# Side-chain swaps in a nanobody against a SnoaL-like domain protein

Target, a SnoaL-like domain protein from Crateriforma conspicua: MNEAEVKATVDRFIDAWNAKDLASFAECFVEDGDFVNVVAQKAEGSDAIAKMHKHAFETVQSKSTLSLERLDIRELSDRLAGVDFWWKVVGSVSPEGEPMPERTGLIYFVIDSDEGKIVSGRNADYSEKRY

Starting nanobody: QVQLQESGGGLVQAGGSLRLSCVASGRISGSSYLVWFRQAPGKERKFVAAIFLGYTYYAESVKGRFTISRDNAKNTVHLQMNSLKPEDTAVYYCHSYDYFKGDDYWGKGTQVTVSS

This is the structural model for those sequences.
């Protein structure tokens, strides 16, 4: 597993998300990749994954910034990595443009380091204790 | 298509409390922004409070007095309004926006009148 390529793949994801660019965002994923969002909805295929984020990129996330808080990489095979991507988003707005609090969460990625692309993503969003 | 209906408005003396409810006719996604707005006669509609995935945000004029909450099981959002002032007099509207689908729904509003 090529750790430098895993880190580069994560960087491209962050850049595409911050650019709010659907084509670049889709390119982060293998064509038959999948992604599960914070409400357990699943998108299958890189185009579907990008479409899943379209409305947010155009509205509530149009001015926001995604950043990496922590990255944990685990070798799964000679080409695959499991990645804990601990994210923060600041500068989100309501649909009417009102400032919203920062959010944090975790995406688990499976990354193919030979292709430099994401195979699978699972997102969890948390803001407070949930007892 | 989802329809939103507000209730719980009325006439109250300054310093009093009201609890507004907004009930949706269909399921609202867990990823929806739920927002309260208010509009006084002849004025622009103004933001009051929002809730999204448990995150809350309030207009400065209502912080500490109003609390927004969501009951997913009953498909309802609430606005608890305490220490009411005459300047809180307005029609209060609820609004829903789906983060992923972009669906956008408005209620018809409920009147709140705060007498001095």
């Amino acid at each position: 597993m090529n750790e430098a390529e895993v880190k580069a793949t994560v960087d491209r994801f962050i850049d595409a998300w911050n650019a709010k660019d659907l084509a670049s965002f889709a390119e982060c994923f293998v064509e038959d990749g999948d992604f599960v969002n914070v409400v357990a909805q699943k998108a299958e295929g890189s185009d579907a994954i990008a479409k899943m984020h379209k409305h947010a990129f155009e509205t509530v996330q149009s001015k926001s910034t995604l950043s990496l808080e922590r990255l944990d990489i685990r070798e799964l095979s000679d080409r695959l990595a499991g990645v804990d991507f601990w994210w923060k988003v600041v500068g989100s707005v309501s649909p009417e443009g009102e400032p919203m609090p920062e959010r944090t969460g975790l995406i688990y990625f499976v990354i193919d380091s030979d292709e430099g692309k994401i195979v699978s993503g699972r997102n969890a969003d948390y803001s407070e204790k949930r007892y | 298509q989802v329809q939103l209906q507000e209730s719980g408005g009325g006439l109250v003396q300054a310093g009093g409390s009201l609890r507004l409810s907004c009930v949706a006719s269909g399921r609202i996604s867990g990823s929806s922004y739920l927002v309260w707005f208010r509009q006084a006669p002849g004025k622009e509609r103004k933001f009051v409070a929002a809730i999204f995935l448990g995150y809350t945000y309030y207009a400065e004029s209502v912080k500490g007095r109003f609390t927004i909450s969501r009951d997913n099981a009953k498909n309802t959002v609430h606005l608890q309004m305490n220490s009411l002032k005459p300047e809180d007099t307005a029609v209060y509207y609820c609004h829903s926006y789906d983060y992923f689908k972009g669906d956008d729904y408005w209620g018809k509003g409920t009147q709140v009148t705060v007498s001095s």

All structures and binding outcomes here were computed, not measured. Residues are numbered sequentially along each chain, without an antibody numbering scheme.

The starting binder covered the target's Asn37 and Val39, the stretch from Met52 to Gln61, the loop from Ser94 to Pro101, and Arg103 and Asp125. Each trial was built on and compared with the best design so far, called the template.

## Trial 1

L53Y+F100Y changed Leu53 in CDR2, which grazed target Val38, Asp125 and Ser127, and Phe100 in CDR3, which lay against target Asn37, Val39 and Met52. The pair ranked worse and was dropped. Tyr53 reached target Val38 and Val39, while Tyr100 lacked the Val39 contact. Neither swap could be blamed individually.

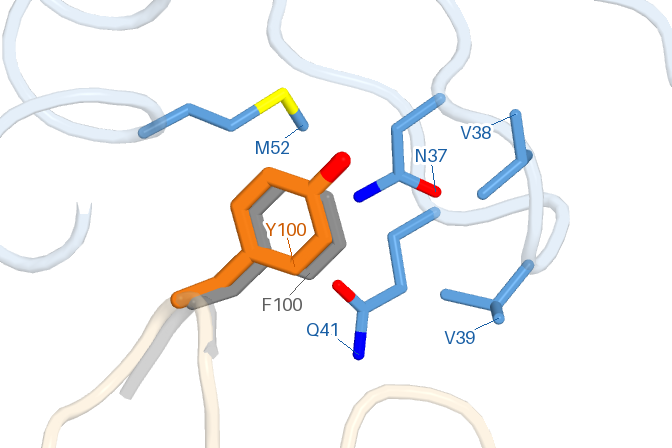
F100Y beside target Asn37, Val39 and Met52, with the old side chain gray, the new one orange and target residues blue. These views use one predicted model apiece and draw its polar contacts as dashes; a bond that most other predictions lack is treated as absent in the text.

## Trial 2

Y97E replaced a CDR3 tyrosine that hydrogen-bonded to target Thr59 and also touched Val60 and Pro95. The variant was predicted to bind better and became the template. Glu97 kept the Pro95 contact and hydrogen-bonded to target His55, which lost its bond to the binder's Lys101 backbone. A carboxylate can suit a histidine, and this may have outweighed the like charge of nearby target Glu96.

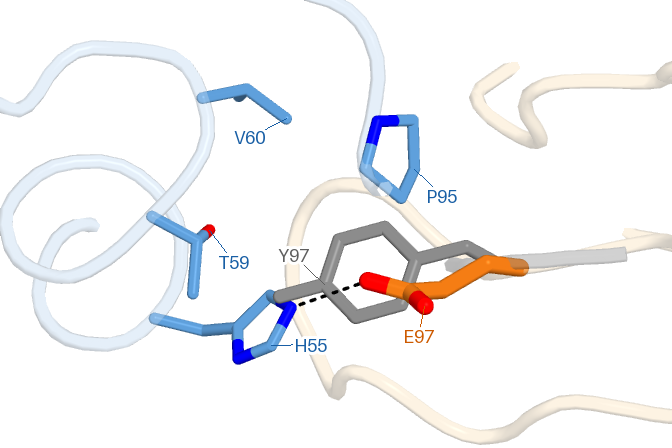
Y97E with target His55, Thr59, Val60 and Pro95.

## Trial 3

L53N+G54D altered two CDR2 residues: Leu53, now resting on target Val38, and Gly54, at the fringe of target Lys129. The design scored far below the template and was discarded. Both new side chains made only glancing contact, and the binder's Tyr55 lost its hydrogen bond to target Asp125. Lost hydrophobic contact or lost glycine flexibility could have been responsible.

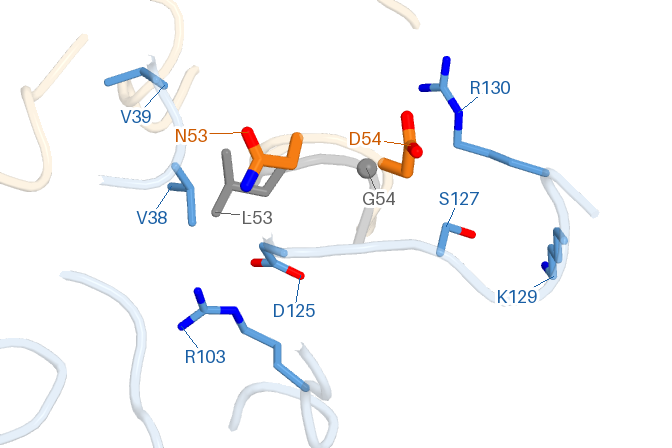
L53N+G54D near target Val38, Asp125, Ser127 and Lys129.

## Trial 4

G30L added a side chain in CDR1, where glycine had only brushed target Val39. The ranking was essentially unchanged, and the template stayed. Leu30 did settle against that valine, but the extra contact brought no evident benefit.

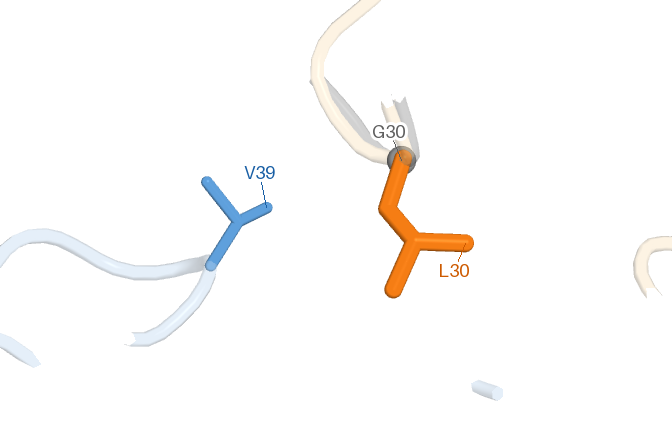
G30L next to target Val39.

## Trial 5

F100Y+K101T changed Phe100, then touching target Asn37 and Met52, and Lys101, which skimmed target His55. The pair outperformed the template in silico, and both swaps were kept. Their own contacts stayed much the same. In CDR2, Tyr57 gained a hydrogen bond to target Glu96, while Phe52 and Tyr55 left target Arg103. F100Y had now appeared in both a losing and a winning pair, so its own effect remained unresolved.

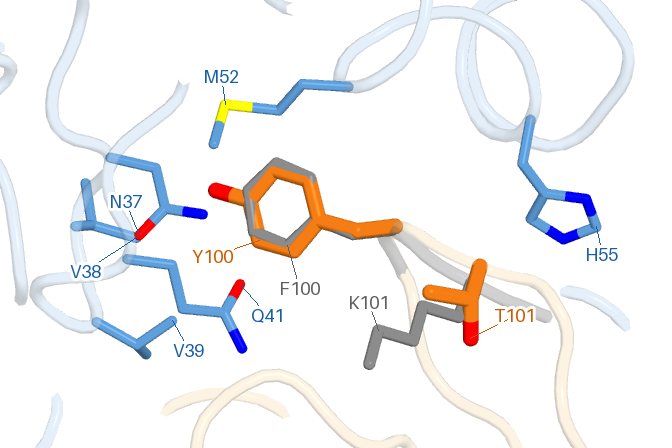
F100Y+K101T with target Asn37, Met52 and His55.

## Trial 6

Y33M+Y57W replaced Tyr33 in CDR1, which touched target Val60, Ser94 and Pro95, and Tyr57 in CDR2, which touched target Ser94, Glu98 and Met100 and hydrogen-bonded to Glu96. This design ranked better and became the template. Met33 held on to target Val60 and Pro95, and Trp57 lay across target Ser94, Met100 and Pro101. The binder's Phe52 and Tyr55 also regained target Arg103. The broad indole plausibly suited the methionine and proline surface, though neither swap was tested alone.

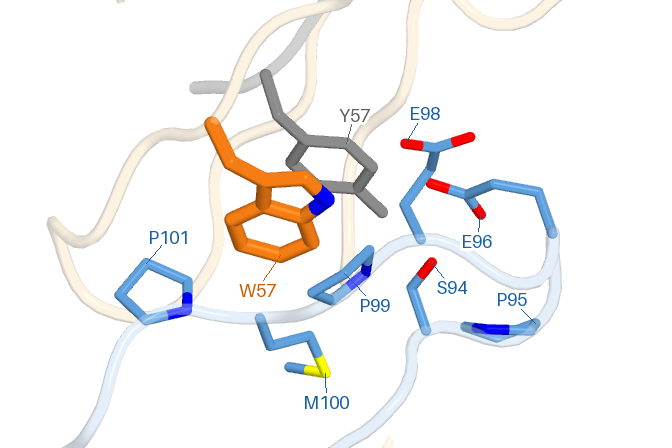
Y57W along the target loop containing Ser94, Met100 and Pro101.

## Trial 7

Y55Q+Y99V removed two rings. Tyr55 in CDR2 had rested on target Pro101 and Arg103 and bonded to the Thr104 backbone. Tyr99 in CDR3 had covered target Ala56, Val60 and Gln61, hydrogen-bonding to the last. Predicted binding was far worse, so the template stood. Gln55 formed hydrogen bonds to target Arg103 and the Glu102 backbone, but Val99 reached only Val60. The new bonds apparently could not offset the lost aromatic surface.

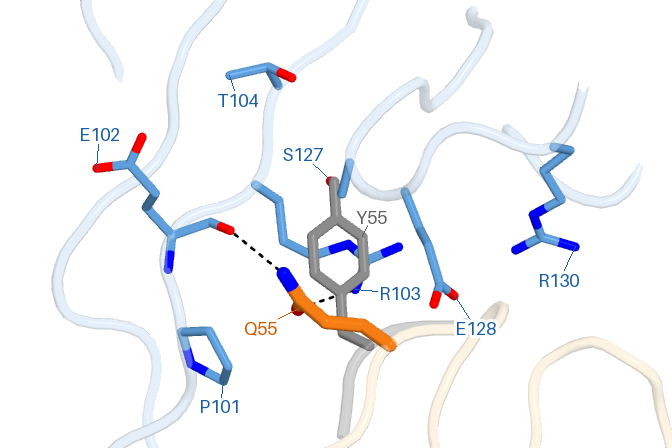
Y55Q among target Pro101, Glu102, Arg103 and Thr104.

## Trial 8

D98E+T101Y enlarged two CDR3 residues, each in slight contact with target His55. The pair underperformed in silico and was not kept. Glu98 stayed peripheral, while Tyr101 gained contact with target Met52. The contacts did not explain the decline.

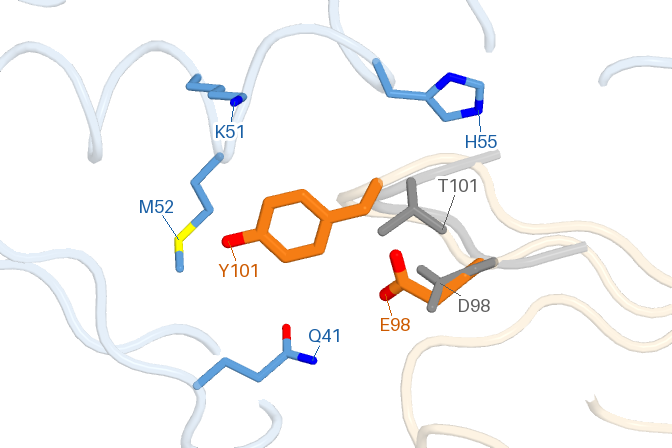
D98E+T101Y near target Gln41, Met52 and His55.

## Trial 9

Y100T put a small polar residue in place of the ring against target Asn37 and Met52. It ranked far worse and was dropped. Thr100 hydrogen-bonded to target Asn37 and Gln41 and still touched Met52, while the binder's Tyr99 lost some contact with target Gln61. This single swap suggested that the ring's bulk mattered more than added hydrogen bonds.

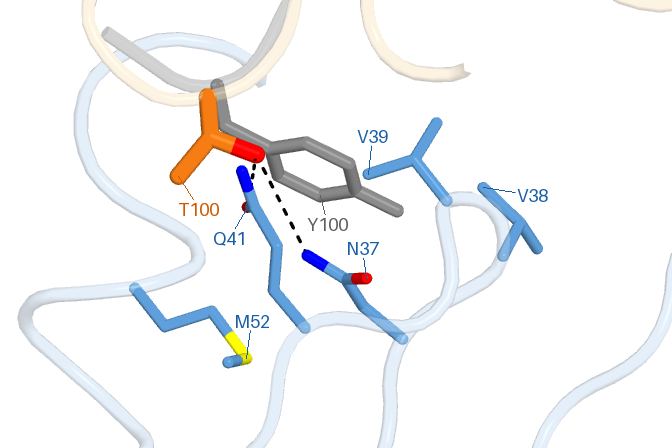
Y100T with target Asn37, Gln41 and Met52.

## Trial 10

S31Y+T101Q changed Ser31 in CDR1, which sat against target Val39, and Thr101, at the edge of target His55. The variant scored far below the template, which was retained. Tyr31 spread over target Val38 and Val39 and hydrogen-bonded to Arg103 and Asp125, while Gln101 stayed marginal. The binder's Leu53 lost target Val38, and its Tyr55 lost the bond to target Thr104. The new ring may have crowded CDR2, though it was not tested alone.

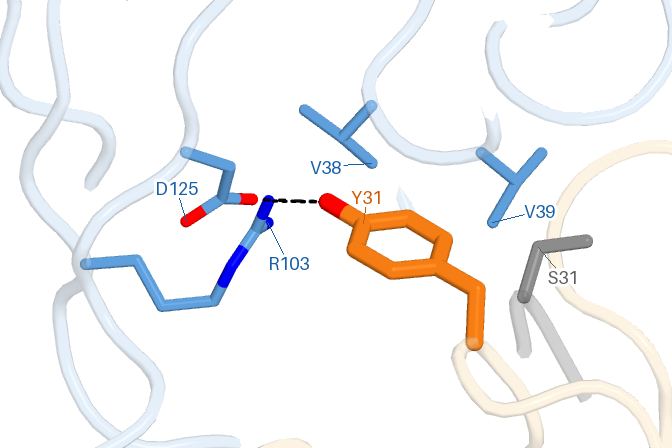
S31Y among target Val38, Val39, Arg103 and Asp125.

## Trial 11

S31G removed the serine side chain that touched target Val39. The result ranked about level with the template and was not adopted. Gly31 only grazed the valine, and the binder's Tyr100 lost target Met52. The serine evidently contributed little.

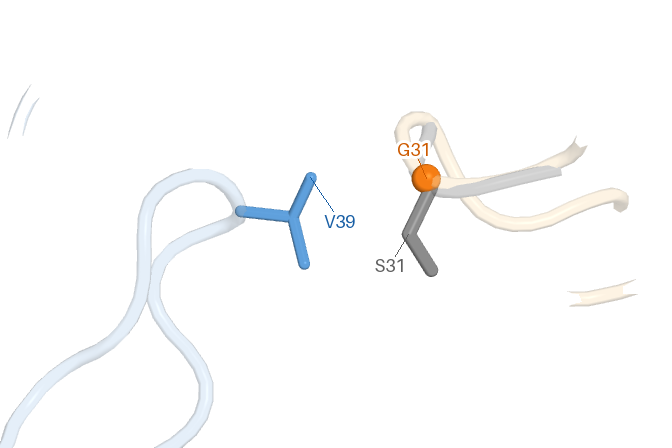
S31G beside target Val39.

## Trial 12

D98N+T101N placed asparagine at two positions bordering target His55. Predicted binding was about the same, leaving the template in place. Both asparagines remained peripheral, which suggested that the charge of the binder's Asp98 was not essential.

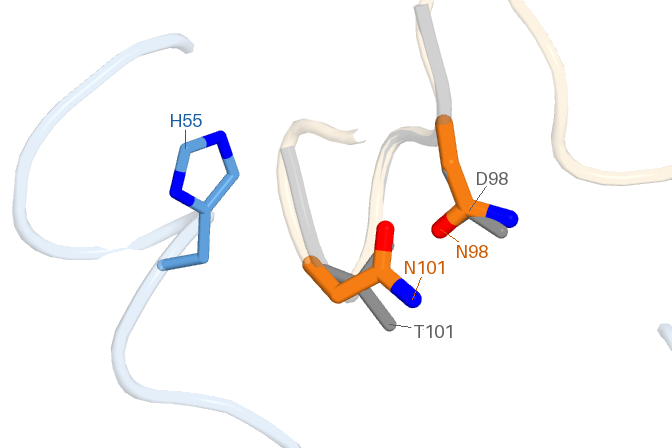
D98N+T101N near target His55.

## Trial 13

Y99F+Y100G removed the hydroxyl of Tyr99, which bonded to target Gln61, and the whole side chain of Tyr100, which met target Asn37 and Met52. The design ranked far worse and was discarded. It could not be placed reliably on the target, so no new contacts could be read. Losing the ring at 100 was a plausible cause, given trial 9, but Y99F may have contributed.

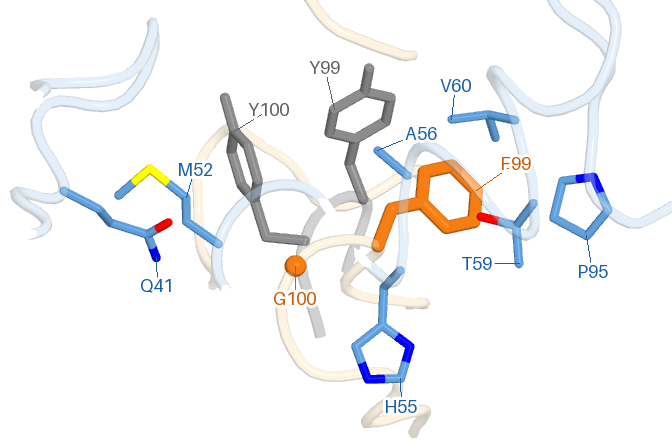
Y99F+Y100G with target Met52, His55, Ala56 and Val60.

## Trial 14

F52L+Y99Q replaced Phe52 in CDR2, which lay against target Met100 and Arg103, and Tyr99, on target Ala56, Val60 and Gln61. The pair underperformed by a wide margin in silico and was dropped. Leu52 made no consistent contact, and Gln99 only skimmed its surroundings, without the bond to target Gln61. Two aromatic patches had largely gone, and either loss could have mattered.

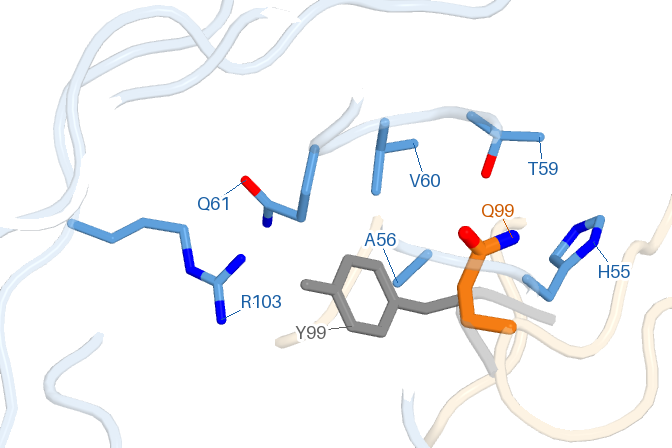
Y99Q near target Ala56, Val60 and Gln61.

## Trial 15

Y100D+G102A changed Tyr100, against target Asn37 and Met52, and Gly102, a CDR3 residue just within reach of target His55. The variant scored far below the template and was set aside. Its position on the target was too uncertain to assign contacts. A small charged residue was probably a poor substitute for the ring, although the alanine's effect was unknown.

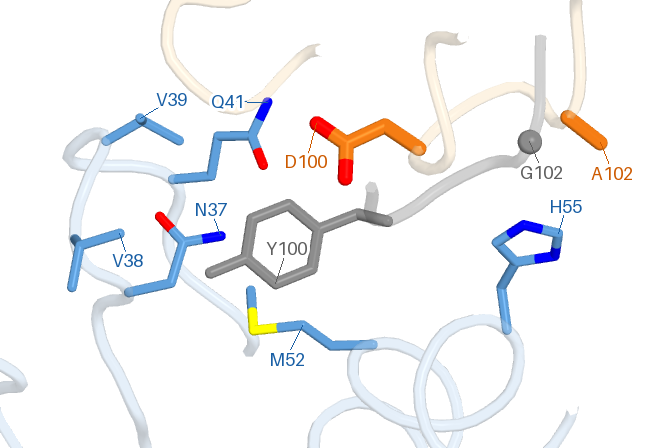
Y100D+G102A laid onto the template's pose, near target Asn37, Met52 and His55.

## Trial 16

Y100Q exchanged the ring on target Asn37 and Met52 for a flexible amide. It was predicted to bind far worse, and the template stayed. Gln100 hydrogen-bonded to target Asn37 and Gln41 but lost Met52. As with threonine, polar bonds seemed unable to stand in for an aromatic face.

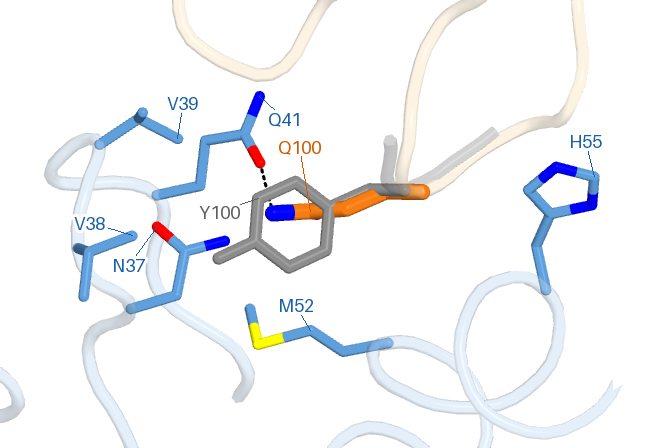
Y100Q with target Asn37, Gln41 and Met52.

## Trial 17

F52W enlarged the ring lying against target Met100 and Arg103. It ranked worse and was not kept. Trp52 retained both contacts, but the binder's Leu53 lost target Val38 and its Tyr55 lost the bond to target Thr104. The larger ring may have displaced its CDR2 neighbours.

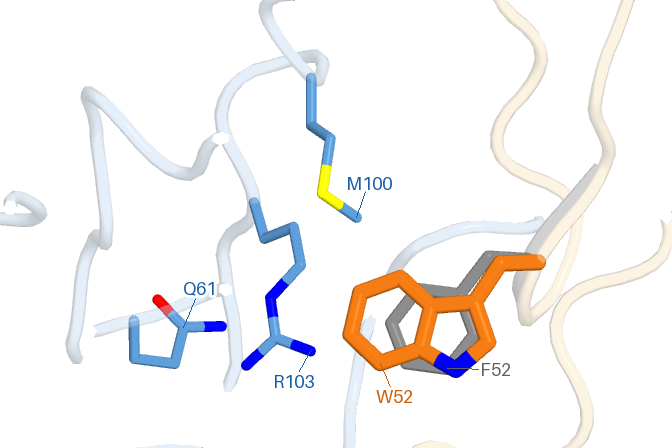
F52W with target Met100 and Arg103.

## The final design

The best design was the template from trial 6, carrying Y33M+Y57W+Y97E+F100Y+K101T. It ranked far better than the start, and its interface was predicted with confidence.

Final nanobody: QVQLQESGGGLVQAGGSLRLSCVASGRISGSSMLVWFRQAPGKERKFVAAIFLGYTWYAESVKGRFTISRDNAKNTVHLQMNSLKPEDTAVYYCHSEDYYTGDDYWGKGTQVTVSS

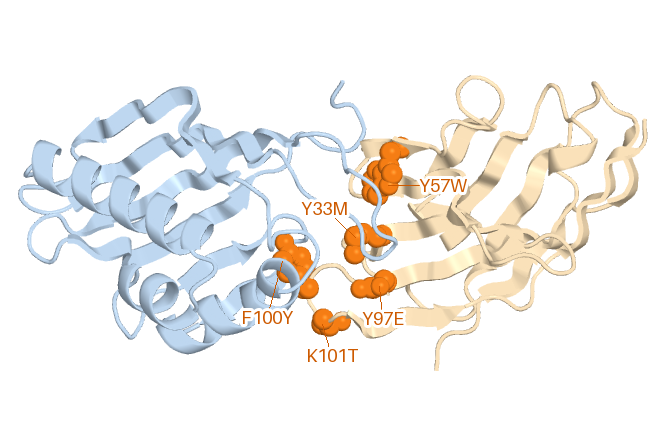
The final complex, with the target pale blue, the binder pale orange and side chains that differ from the start as orange spheres.

## What the predictions favor

The predictions favored aromatic side chains at the main contacts. The clearest case was binder position 100, against target Asn37 and Met52, where tyrosine far outranked threonine and glutamine. At binder position 52, against target Met100 and Arg103, phenylalanine was preferred to tryptophan. Paired swaps gave less direct support for Tyr99 on target Ala56, Val60 and Gln61, for Tyr55 on target Pro101 and Arg103, and for Leu53 on target Val38.

Around the target's Ser94 to Pro101 loop, the favored binder combined Met33 and Trp57, with Val35 and framework Phe37 and Phe47 also in contact. Position 97 did better with glutamate than tyrosine, although its hydrogen bond to target His55 was not evident in the final model.

Binder positions 30, 31, 98 and 101 tolerated some swaps without gain, but pairs that enlarged 31 and 101, or 98 and 101, fared worse. The predictions argued against trading interface rings for smaller polar residues, even ones that formed hydrogen bonds, and against added bulk that cost CDR2 its existing contacts.